# Mutating a nanobody against a Bacillota nucleotidyltransferase domain protein

The target is a polymerase beta nucleotidyltransferase domain-containing protein from Bacillota.

Target sequence: MTSNFISVETIMEKITPIFEKYPINKAILFGSYAKGDATINSDVDLYIDTNGKLRGLDFVGLLEILVNTLEMDIDLIDKSHIEQDSLIMQEIENGGMVIYEKSKDYSKDN

Starting nanobody, numbered sequentially: EVQLVESGGGVVQPGGSLRLSCAASGFTLGDHAMYWYRQAAGIERELIASINKYGITVYADSVKGRFTISRDNSENTMYLQMNSLRAEDTGLYYCVKRDPNARASGGSFKVWGQGTLVTVSS

Folding the sequences together gives this model.
Amino acid sequence: MTSNFISVETIMEKITPIFEKYPINKAILFGSYAKGDATINSDVDLYIDTNGKLRGLDFVGLLEILVNTLEMDIDLIDKSHIEQDSLIMQEIENGGMVIYEKSKDYSKDN
Amino acid sequence: EVQLVESGGGVVQPGGSLRLSCAASGFTLGDHAMYWYRQAAGIERELIASINKYGITVYADSVKGRFTISRDNSENTMYLQMNSLRAEDTGLYYCVKRDPNARASGGSFKVWGQGTLVTVSS
């Protein structure tokens, strides 16, 4: 296996232990990796839900960790970075793939 | 043959402004994430800003609200507008692109420009 890009399964495997350390509720993969048309030069497009805790989140530090860990360019985007009626939000909503979701207690009304 | 050339550094008073440029060749700048790093004397290089292919920007807290990253795809050039400069902004500023063929440094395969020096002094 000599790919210069990685599988979605590998992305999920590598990001999960990282995201557990941050106030991140959910991560959605979009763009070429979610569509299945990624190439050798494609970046990894990630939309994250910071559960309203963007303050105190070291966003640049997280970005650098992800880039170094995945050895890929990362488009890391929080809800506050984009307008809800933007083309990028439409792409996330229409073709996004949830690849991380923080574990929650599955009681009846959580 | 990915190459990055920074320019626009200089000496400026506190509160002043500078605009840095990063001219790119060997690739289409607008198709990739691009990064600005800086390095003060005796300190490791720090990531301070990035822009992705969608034009979404990320900033370190230390520069947020004062620095603006942008690009001009027709010139294949990225910019860093630095306003309200402070003494702690003094350092060597680099634009960076990841390249799988570049020699690894910390495992990230970065291509660096030569850097442009910004000195903020009263």
């Amino acid at each position: 296996m000599t790919s210069n890009f990685i599988s979605v399964e590998t992305i999920m495997e590598k990001i999960t232990p990282i995201f557990e350390k941050y106030p991140i509720n959910k991560a959605i993969l979009f763009g070429s990796y979610a569509k299945g048309d990624a190439t050798i030069n494609s970046d990894v497009d990630l939309y994250i839900d910071t559960n309203g805790k963007l303050r105190g989140l070291d966003f640049v530090g997280l970005l650098e960790i992800l880039v170094n860990t995945l050895e890929m360019d990362i488009d890391l985007i929080d809800k506050s970075h984009i307008e809800q009626d933007s083309l990028i939000m439409q792409e996330i909503e229409n073709g996004g793939m949830v690849i991380y979701e923080k574990s929650k207690d599955y009681s009846k009304d959580n | 043959e990915v190459q990055l050339v920074e320019s626009g550094g200089g000496v400026v008073q506190p509160g002043g402004s500078l605009r840095l440029s990063c001219a790119a060749s060997g690739f289409t700048l607008g198709d990739h994430a691009m990064y600005w790093y800086r390095q003060a004397a005796g300190i490791e290089r720090e990531l301070i800003a990035s822009i992705n292919k969608y034009g979404i920007t990320v900033y370190a807290d230390s520069v947020k609200g004062r620095f603006t990253i942008s690009r001009d795809n027709s010139e294949n050039t990225m910019y860093l507008q630095m306003n309200s400069l402070r003494a702690e902004d003094t350092g060597l500023y680099y634009c960076v692109k990841r390249d799988p063929n570049a020699r690894a440094s910390g495992g990230s395969f970065k291509v660096w420009g030569q850097g442009t020096l910004v000195t903020v002094s009263s």

All structures and outcomes here come from computation, not from experiment.

## 1. Ala33→Ser

Ala33, in the binder's CDR1 loop, rests against target Asp73. Does Ala33→Ser gain or lose affinity relative to its parent, the starting design?

It loses predicted affinity. Serine only grazes target Ile74 and Asp75, the binder shifts, and binder Tyr35 loses its hydrogen bond to target Asp73, which may explain the decline.

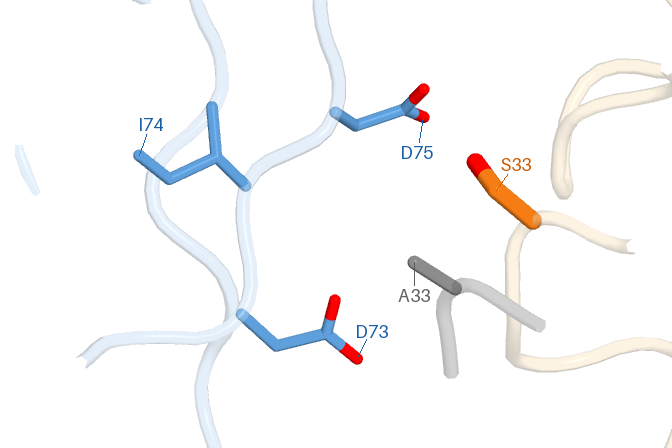
Ala33→Ser beside target Asp73, Ile74 and Asp75, with the old side chain gray, the new one orange and target residues blue. Each close-up shows one of several predicted models, with close polar atoms joined by dashes; the text follows the consensus of the predictions, so the two can differ.

## 2. Lys110→Arg

Lys110 in CDR3 just reaches Asn68 on a target helix. If we introduce Lys110→Arg, should the binder improve?

Yes, improvement is expected, and this variant becomes the parent. Arginine hydrogen-bonds to Asn68, probably because its longer, forked side chain places a donor closer to the amide.

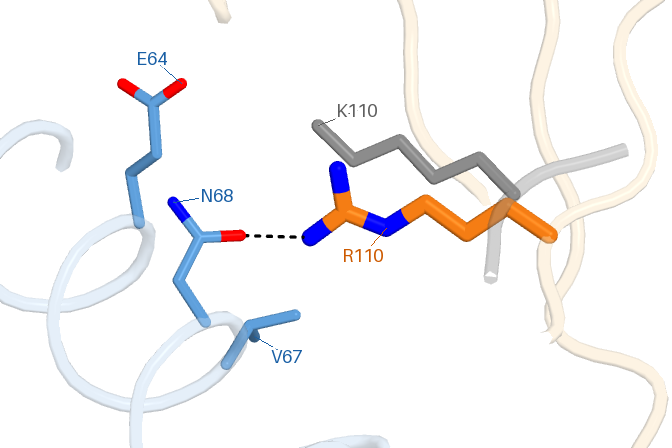
Lys110→Arg with target Glu64, Val67 and Asn68.

## 3. Tyr35→Ile/Ser108→Gln

Tyr35 in CDR1 contacts target Val67 and hydrogen-bonds to Asp73, while Ser108 in CDR3 brushes target Glu71. Does Tyr35→Ile/Ser108→Gln make the binder less sticky?

Yes, it is predicted to be far less sticky, and no reliable complex emerges. Losing the tyrosine's ring and hydroxyl is a plausible cause, but neither mutation is tested alone.

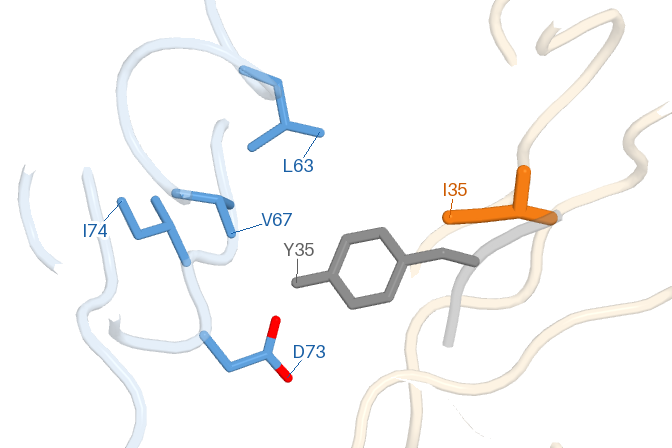
Tyr35→Ile with target Leu63, Val67, Asp73 and Ile74.

## 4. Ser50→Ile

Ser50 in CDR2 hardly meets target Leu63. Does Ser50→Ile render the binder less effective?

Yes, it is modelled as less effective. Isoleucine does press against Leu63, but the binder moves, and its Ala33, Tyr35 and Tyr54 lose contacts. The added bulk may unseat them.

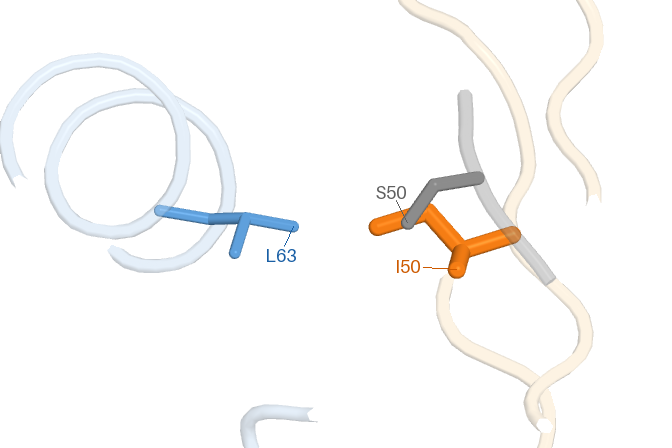
Ser50→Ile with target Leu63.

## 5. Asn52→Lys/Tyr54→Val

In CDR2, Asn52 lies against target Asp75, and Tyr54 against target Phe30, Asp75, Ile77 and Ile88. Should Asn52→Lys/Tyr54→Val count as a gain-of-binding variant?

No, computed binding falls sharply, leaving no trustworthy placement. Valine probably cannot span the surface that tyrosine covers, although the lysine may also contribute.

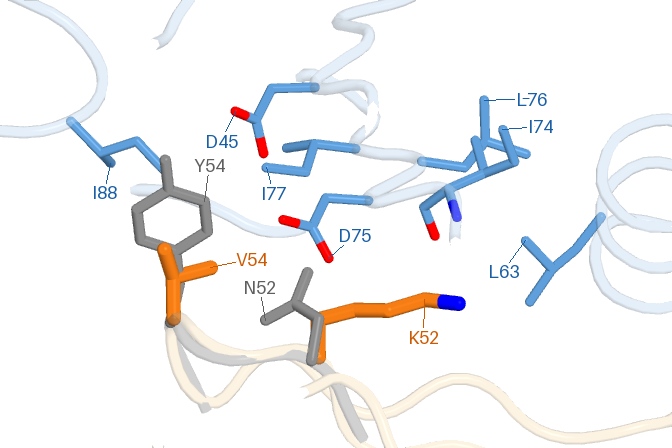
Asn52→Lys/Tyr54→Val laid onto the parent's pose, near target Asp45, Asp75, Ile77 and Ile88.

## 6. Asn52→His/Tyr59→Leu

Binder Asn52 contacts target Asp75, while Tyr59, also in CDR2, skims target Val60. Does Asn52→His/Tyr59→Leu improve binding, or is it a liability?

It is a severe predicted liability, and the bound arrangement is uncertain. Since Tyr59 makes so little contact, crowding by histidine is the likelier cause, though the pair cannot prove it.

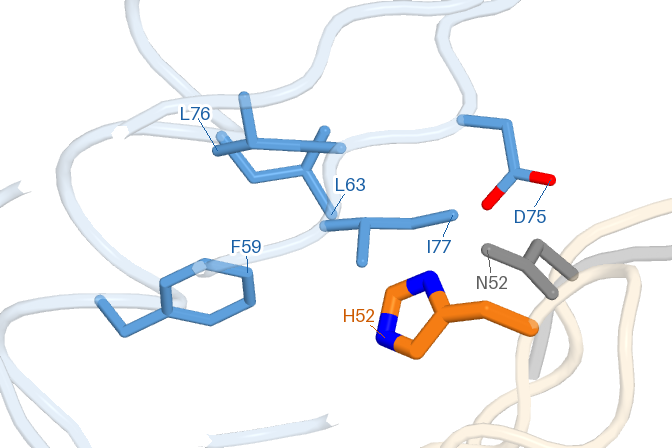
Asn52→His with target Leu63, Asp75 and Ile77.

## 7. Ala33→Ser

Binder Ala33 still rests on target Asp73, but the parent now carries Arg110. Does Ala33→Ser gain or lose affinity in this setting?

Neither: predicted affinity is about the same, and alanine stays. Serine keeps the contact and hydrogen-bonds to target Asp75, perhaps only repaying the cost of taking its hydroxyl out of water.

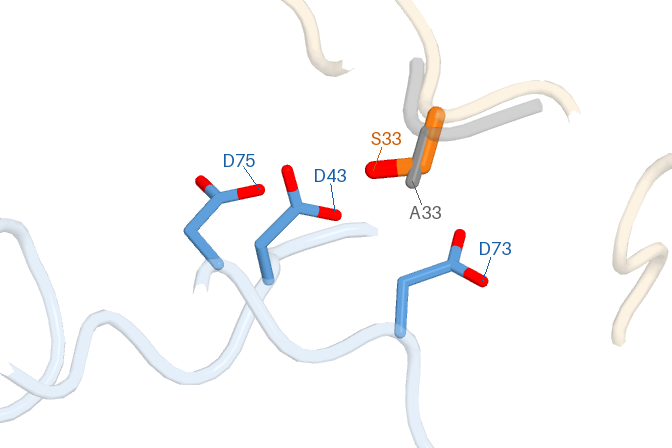
Ala33→Ser with target Asp43, Asp73 and Asp75.

## 8. Asn52→Tyr

The small amide of binder Asn52 sits against Asp75 on a target strand. Should we expect Asn52→Tyr to improve the binder?

No, expect a steep decline, with no dependable model of the complex. This single mutation suggests that position 52 has little room for a large side chain.

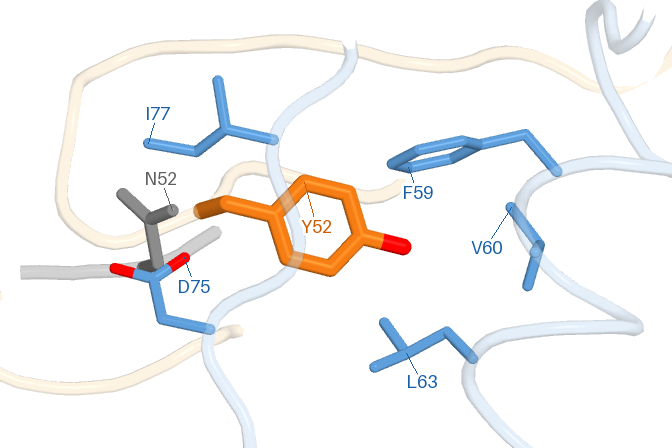
Asn52→Tyr with target Phe59, Leu63, Asp75 and Ile77.

## 9. Tyr54→Lys

Binder Tyr54 nestles among target Phe30, Asp75, Ile77 and Ile88. With Tyr54→Lys, does the binder become less sticky?

Yes, much less sticky in the prediction, which cannot place it with confidence. Despite the acidic residues nearby, a flexible, charged chain seems a poor substitute for a ring on this largely hydrophobic patch.

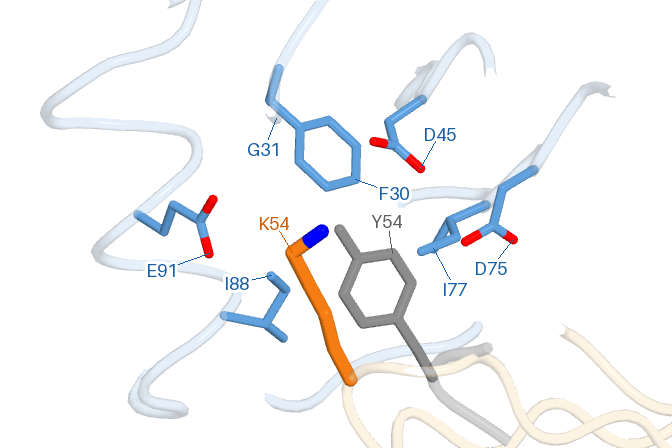
Tyr54→Lys with target Phe30, Asp45, Ile77 and Ile88.

## 10. Tyr54→Val

Binder Tyr54 covers the same patch around target Phe30 and Ile88. Does a hydrophobic replacement, Tyr54→Val, make binding less effective?

Yes, predicted binding is far weaker, and no convincing complex forms. Hydrophobicity alone appears insufficient without the tyrosine's reach and flat shape.

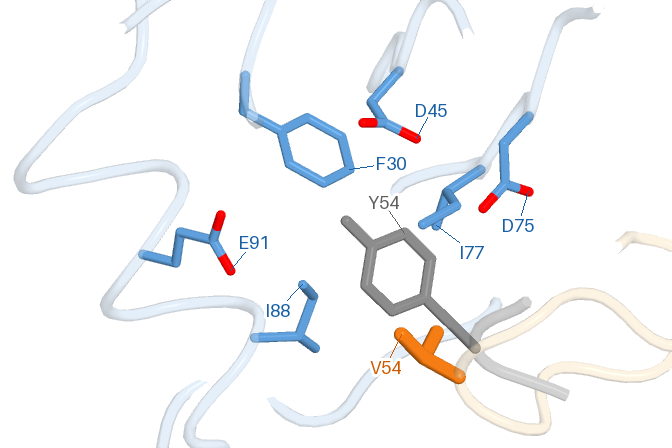
Tyr54→Val with target Phe30, Asp75, Ile77 and Ile88.

## 11. Arg110→Tyr

Binder Arg110 hydrogen-bonds to target Asn68. Is Arg110→Tyr a gain-of-binding variant?

No, it loses modelled binding heavily, and its contacts cannot be assigned. A rigid, neutral ring may suit this site near target Glu64 less well than a flexible, positive arginine or lysine.

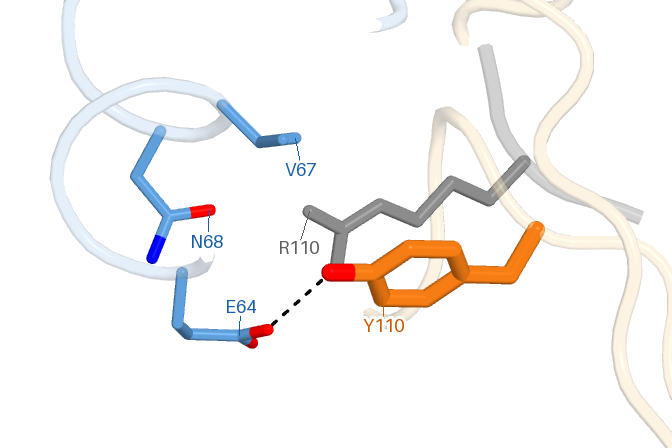
Arg110→Tyr with target Glu64, Val67 and Asn68.

## 12. Asn52→Thr/Arg98→Val

Binder Asn52 touches target Asp75. Arg98 in CDR3 lies on target Met72 and Asp73 and hydrogen-bonds to the backbones of Ile40 and Glu71. Is Asn52→Thr/Arg98→Val an improvement or a liability?

It improves predicted binding and becomes the parent. Both new residues keep the packing, although the arginine's hydrogen bonds disappear. Binder Tyr35 gains contact with target Leu63, binder Arg103 meets target Glu71, and binder Lys53 adds a backbone hydrogen bond with target Asp75. Compact side chains may let their neighbours settle closer, but neither mutation can be credited alone.

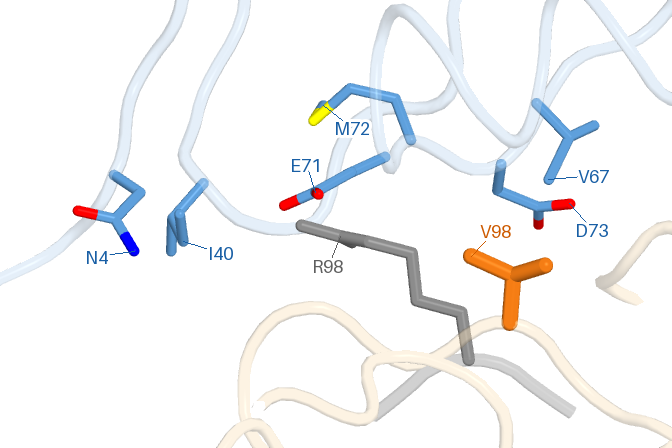
Arg98→Val with target Ile40, Glu71, Met72 and Asp73.

## 13. Val98→His

Binder Val98 leans on Met72 and Asp73 in a target loop. Does Val98→His gain or lose affinity?

It loses predicted affinity. Histidine hydrogen-bonds to Asp73 and touches target Val67 instead of Met72, while binder Tyr35 loses contact with target Leu63 and Val67. The new bond apparently fails to repay the disturbed packing.

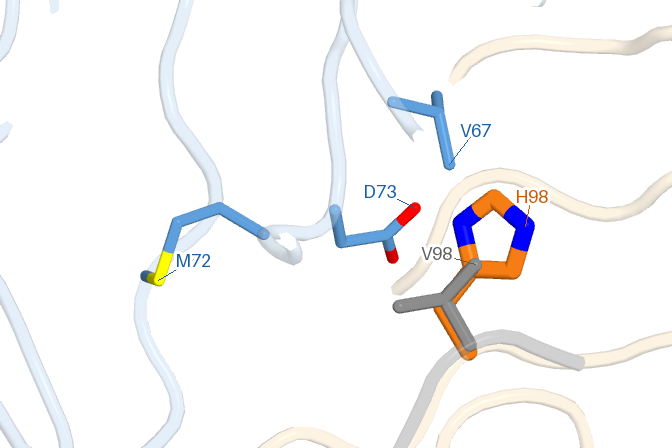
Val98→His with target Val67, Met72 and Asp73.

## 14. Tyr35→Phe/Phe109→Trp

Binder Tyr35 touches target Leu63 and Val67 and hydrogen-bonds to Asp73. Phe109 in CDR3 meets target Val67 and Glu71. Should Tyr35→Phe/Phe109→Trp improve the binder?

No, expect a decline. Tryptophan adds contact with target Asn68 and a hydrogen bond to Glu71, while phenylalanine keeps the ring contacts but cannot bond to Asp73. The missing hydroxyl may be responsible, though the tryptophan is not ruled out.

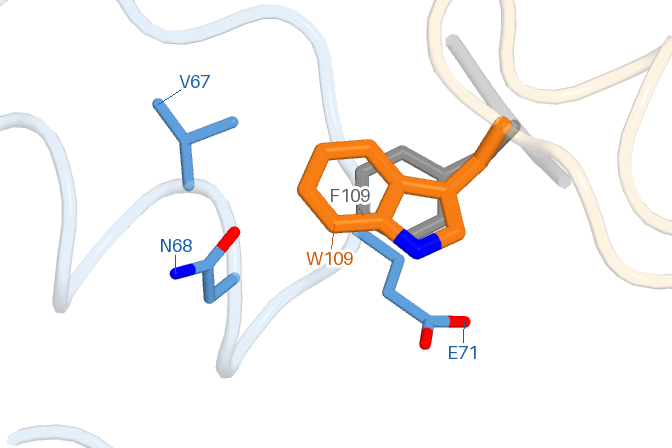
Phe109→Trp with target Val67, Asn68 and Glu71.

## 15. Phe109→Tyr

Binder Phe109 lies across target Val67 and Glu71. Does Phe109→Tyr leave the binder less sticky?

No, it is predicted to be about equally sticky, so phenylalanine stays. Tyrosine preserves the packing and adds a hydrogen bond to target Asn68, suggesting that the ring matters more than the hydroxyl.

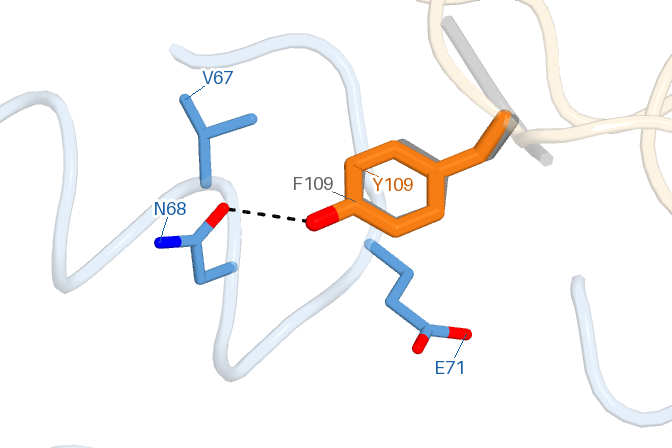
Phe109→Tyr with target Val67, Asn68 and Glu71.

## 16. Tyr54→Arg

In this parent, binder Tyr54 hydrogen-bonds to target Asp45 besides touching Phe30, Asp75, Ile77 and Ile88. Does Tyr54→Arg render the binder less effective?

Yes, it is computed to be far less effective, with no reliable bound structure. Arginine offers length and a complementary charge, but probably cannot reproduce the aromatic packing.

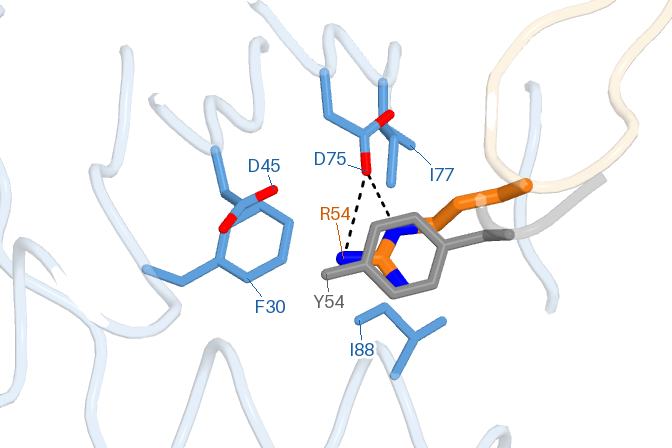
Tyr54→Arg with target Phe30, Asp45, Asp75 and Ile88.

## 17. Ala33→Arg

Binder Ala33 now only brushes target Asp73, Ile74 and Asp75. Should Ala33→Arg be considered a gain-of-binding variant?

No, predicted binding is essentially unchanged, and alanine stays. Arginine forms a salt bridge with target Asp75, bonds to the Leu76 backbone and touches Leu63. Binder Tyr35, Leu47 and Lys53 lose contacts, which may cancel these gains.

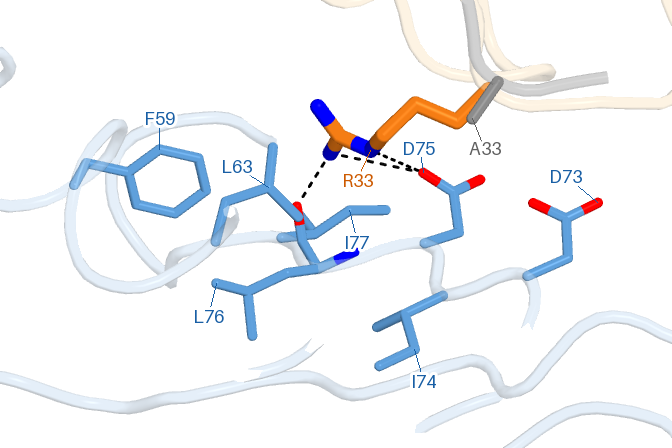
Ala33→Arg with target Leu63, Asp75 and Leu76.

## 18. Tyr59→Val

Binder Tyr59 makes glancing contact with target Val60. Does Tyr59→Val help binding, or is it a liability?

Neither: it is modelled as neutral and is not carried forward. Valine's contact is just as faint, so this position probably contributes little.

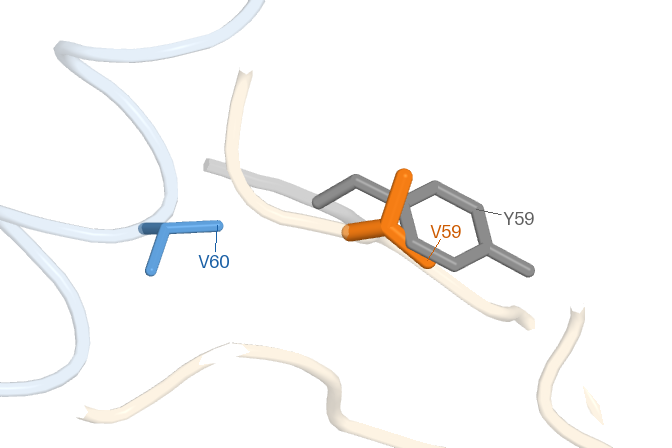
Tyr59→Val with target Val60.

## 19. Val58→Ile

Val58 in CDR2 rests on target Phe59. Does Val58→Ile gain or lose affinity?

It gains predicted affinity and is kept. Isoleucine retains Phe59 and also reaches target Val60 and Leu63, so its extra carbon likely fills space along this hydrophobic helix face.

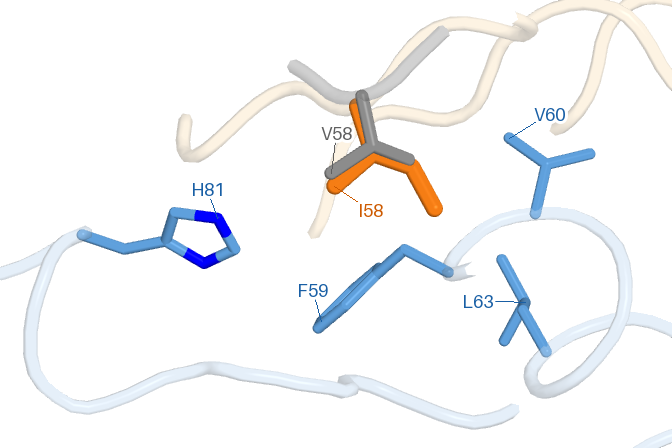
Val58→Ile with target Phe59, Val60, Leu63 and His81.

## What the target wants

The best design carries Asn52→Thr/Val58→Ile/Arg98→Val/Lys110→Arg. It is predicted to bind far better than the starting nanobody, with a confidently modelled interface.

Final sequence: EVQLVESGGGVVQPGGSLRLSCAASGFTLGDHAMYWYRQAAGIERELIASITKYGITIYADSVKGRFTISRDNSENTMYLQMNSLRAEDTGLYYCVKVDPNARASGGSFRVWGQGTLVTVSS

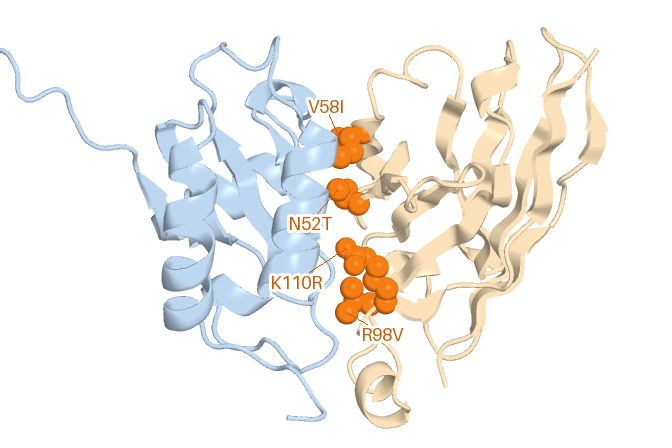
The final complex, with the target pale blue, the binder pale orange and side chains that differ from the start as orange spheres.

The predictions favor keeping tyrosine at binder position 54, where it covers target Phe30, Ile77 and Ile88 and bonds to Asp45. Tyrosine also appears preferred at 35, linking target Leu63 and Val67 with Asp73, though that evidence comes from paired mutations.

Along the target helix, they favor binder Ile58 on the hydrophobic face, a phenylalanine or tyrosine ring at 109, and Arg110 as a donor to target Asn68. Compact binder residues, Thr52 and Val98 together, suit the target stretch from Met72 to Asp75. In the final model, binder Lys53, Lys97 and Arg103 pair with target Asp45, Asp73 and Glu71, respectively, although no variant tests these positions.

The predictions disfavor bulky residues at binder position 52, isoleucine at 50, nonaromatic replacements at 54, histidine at 98 and tyrosine at 110. Mutations at 33 and 59 bring no gain. Overall, they favor new contacts that preserve the packing of both tyrosines over extra polar bonds that disturb it.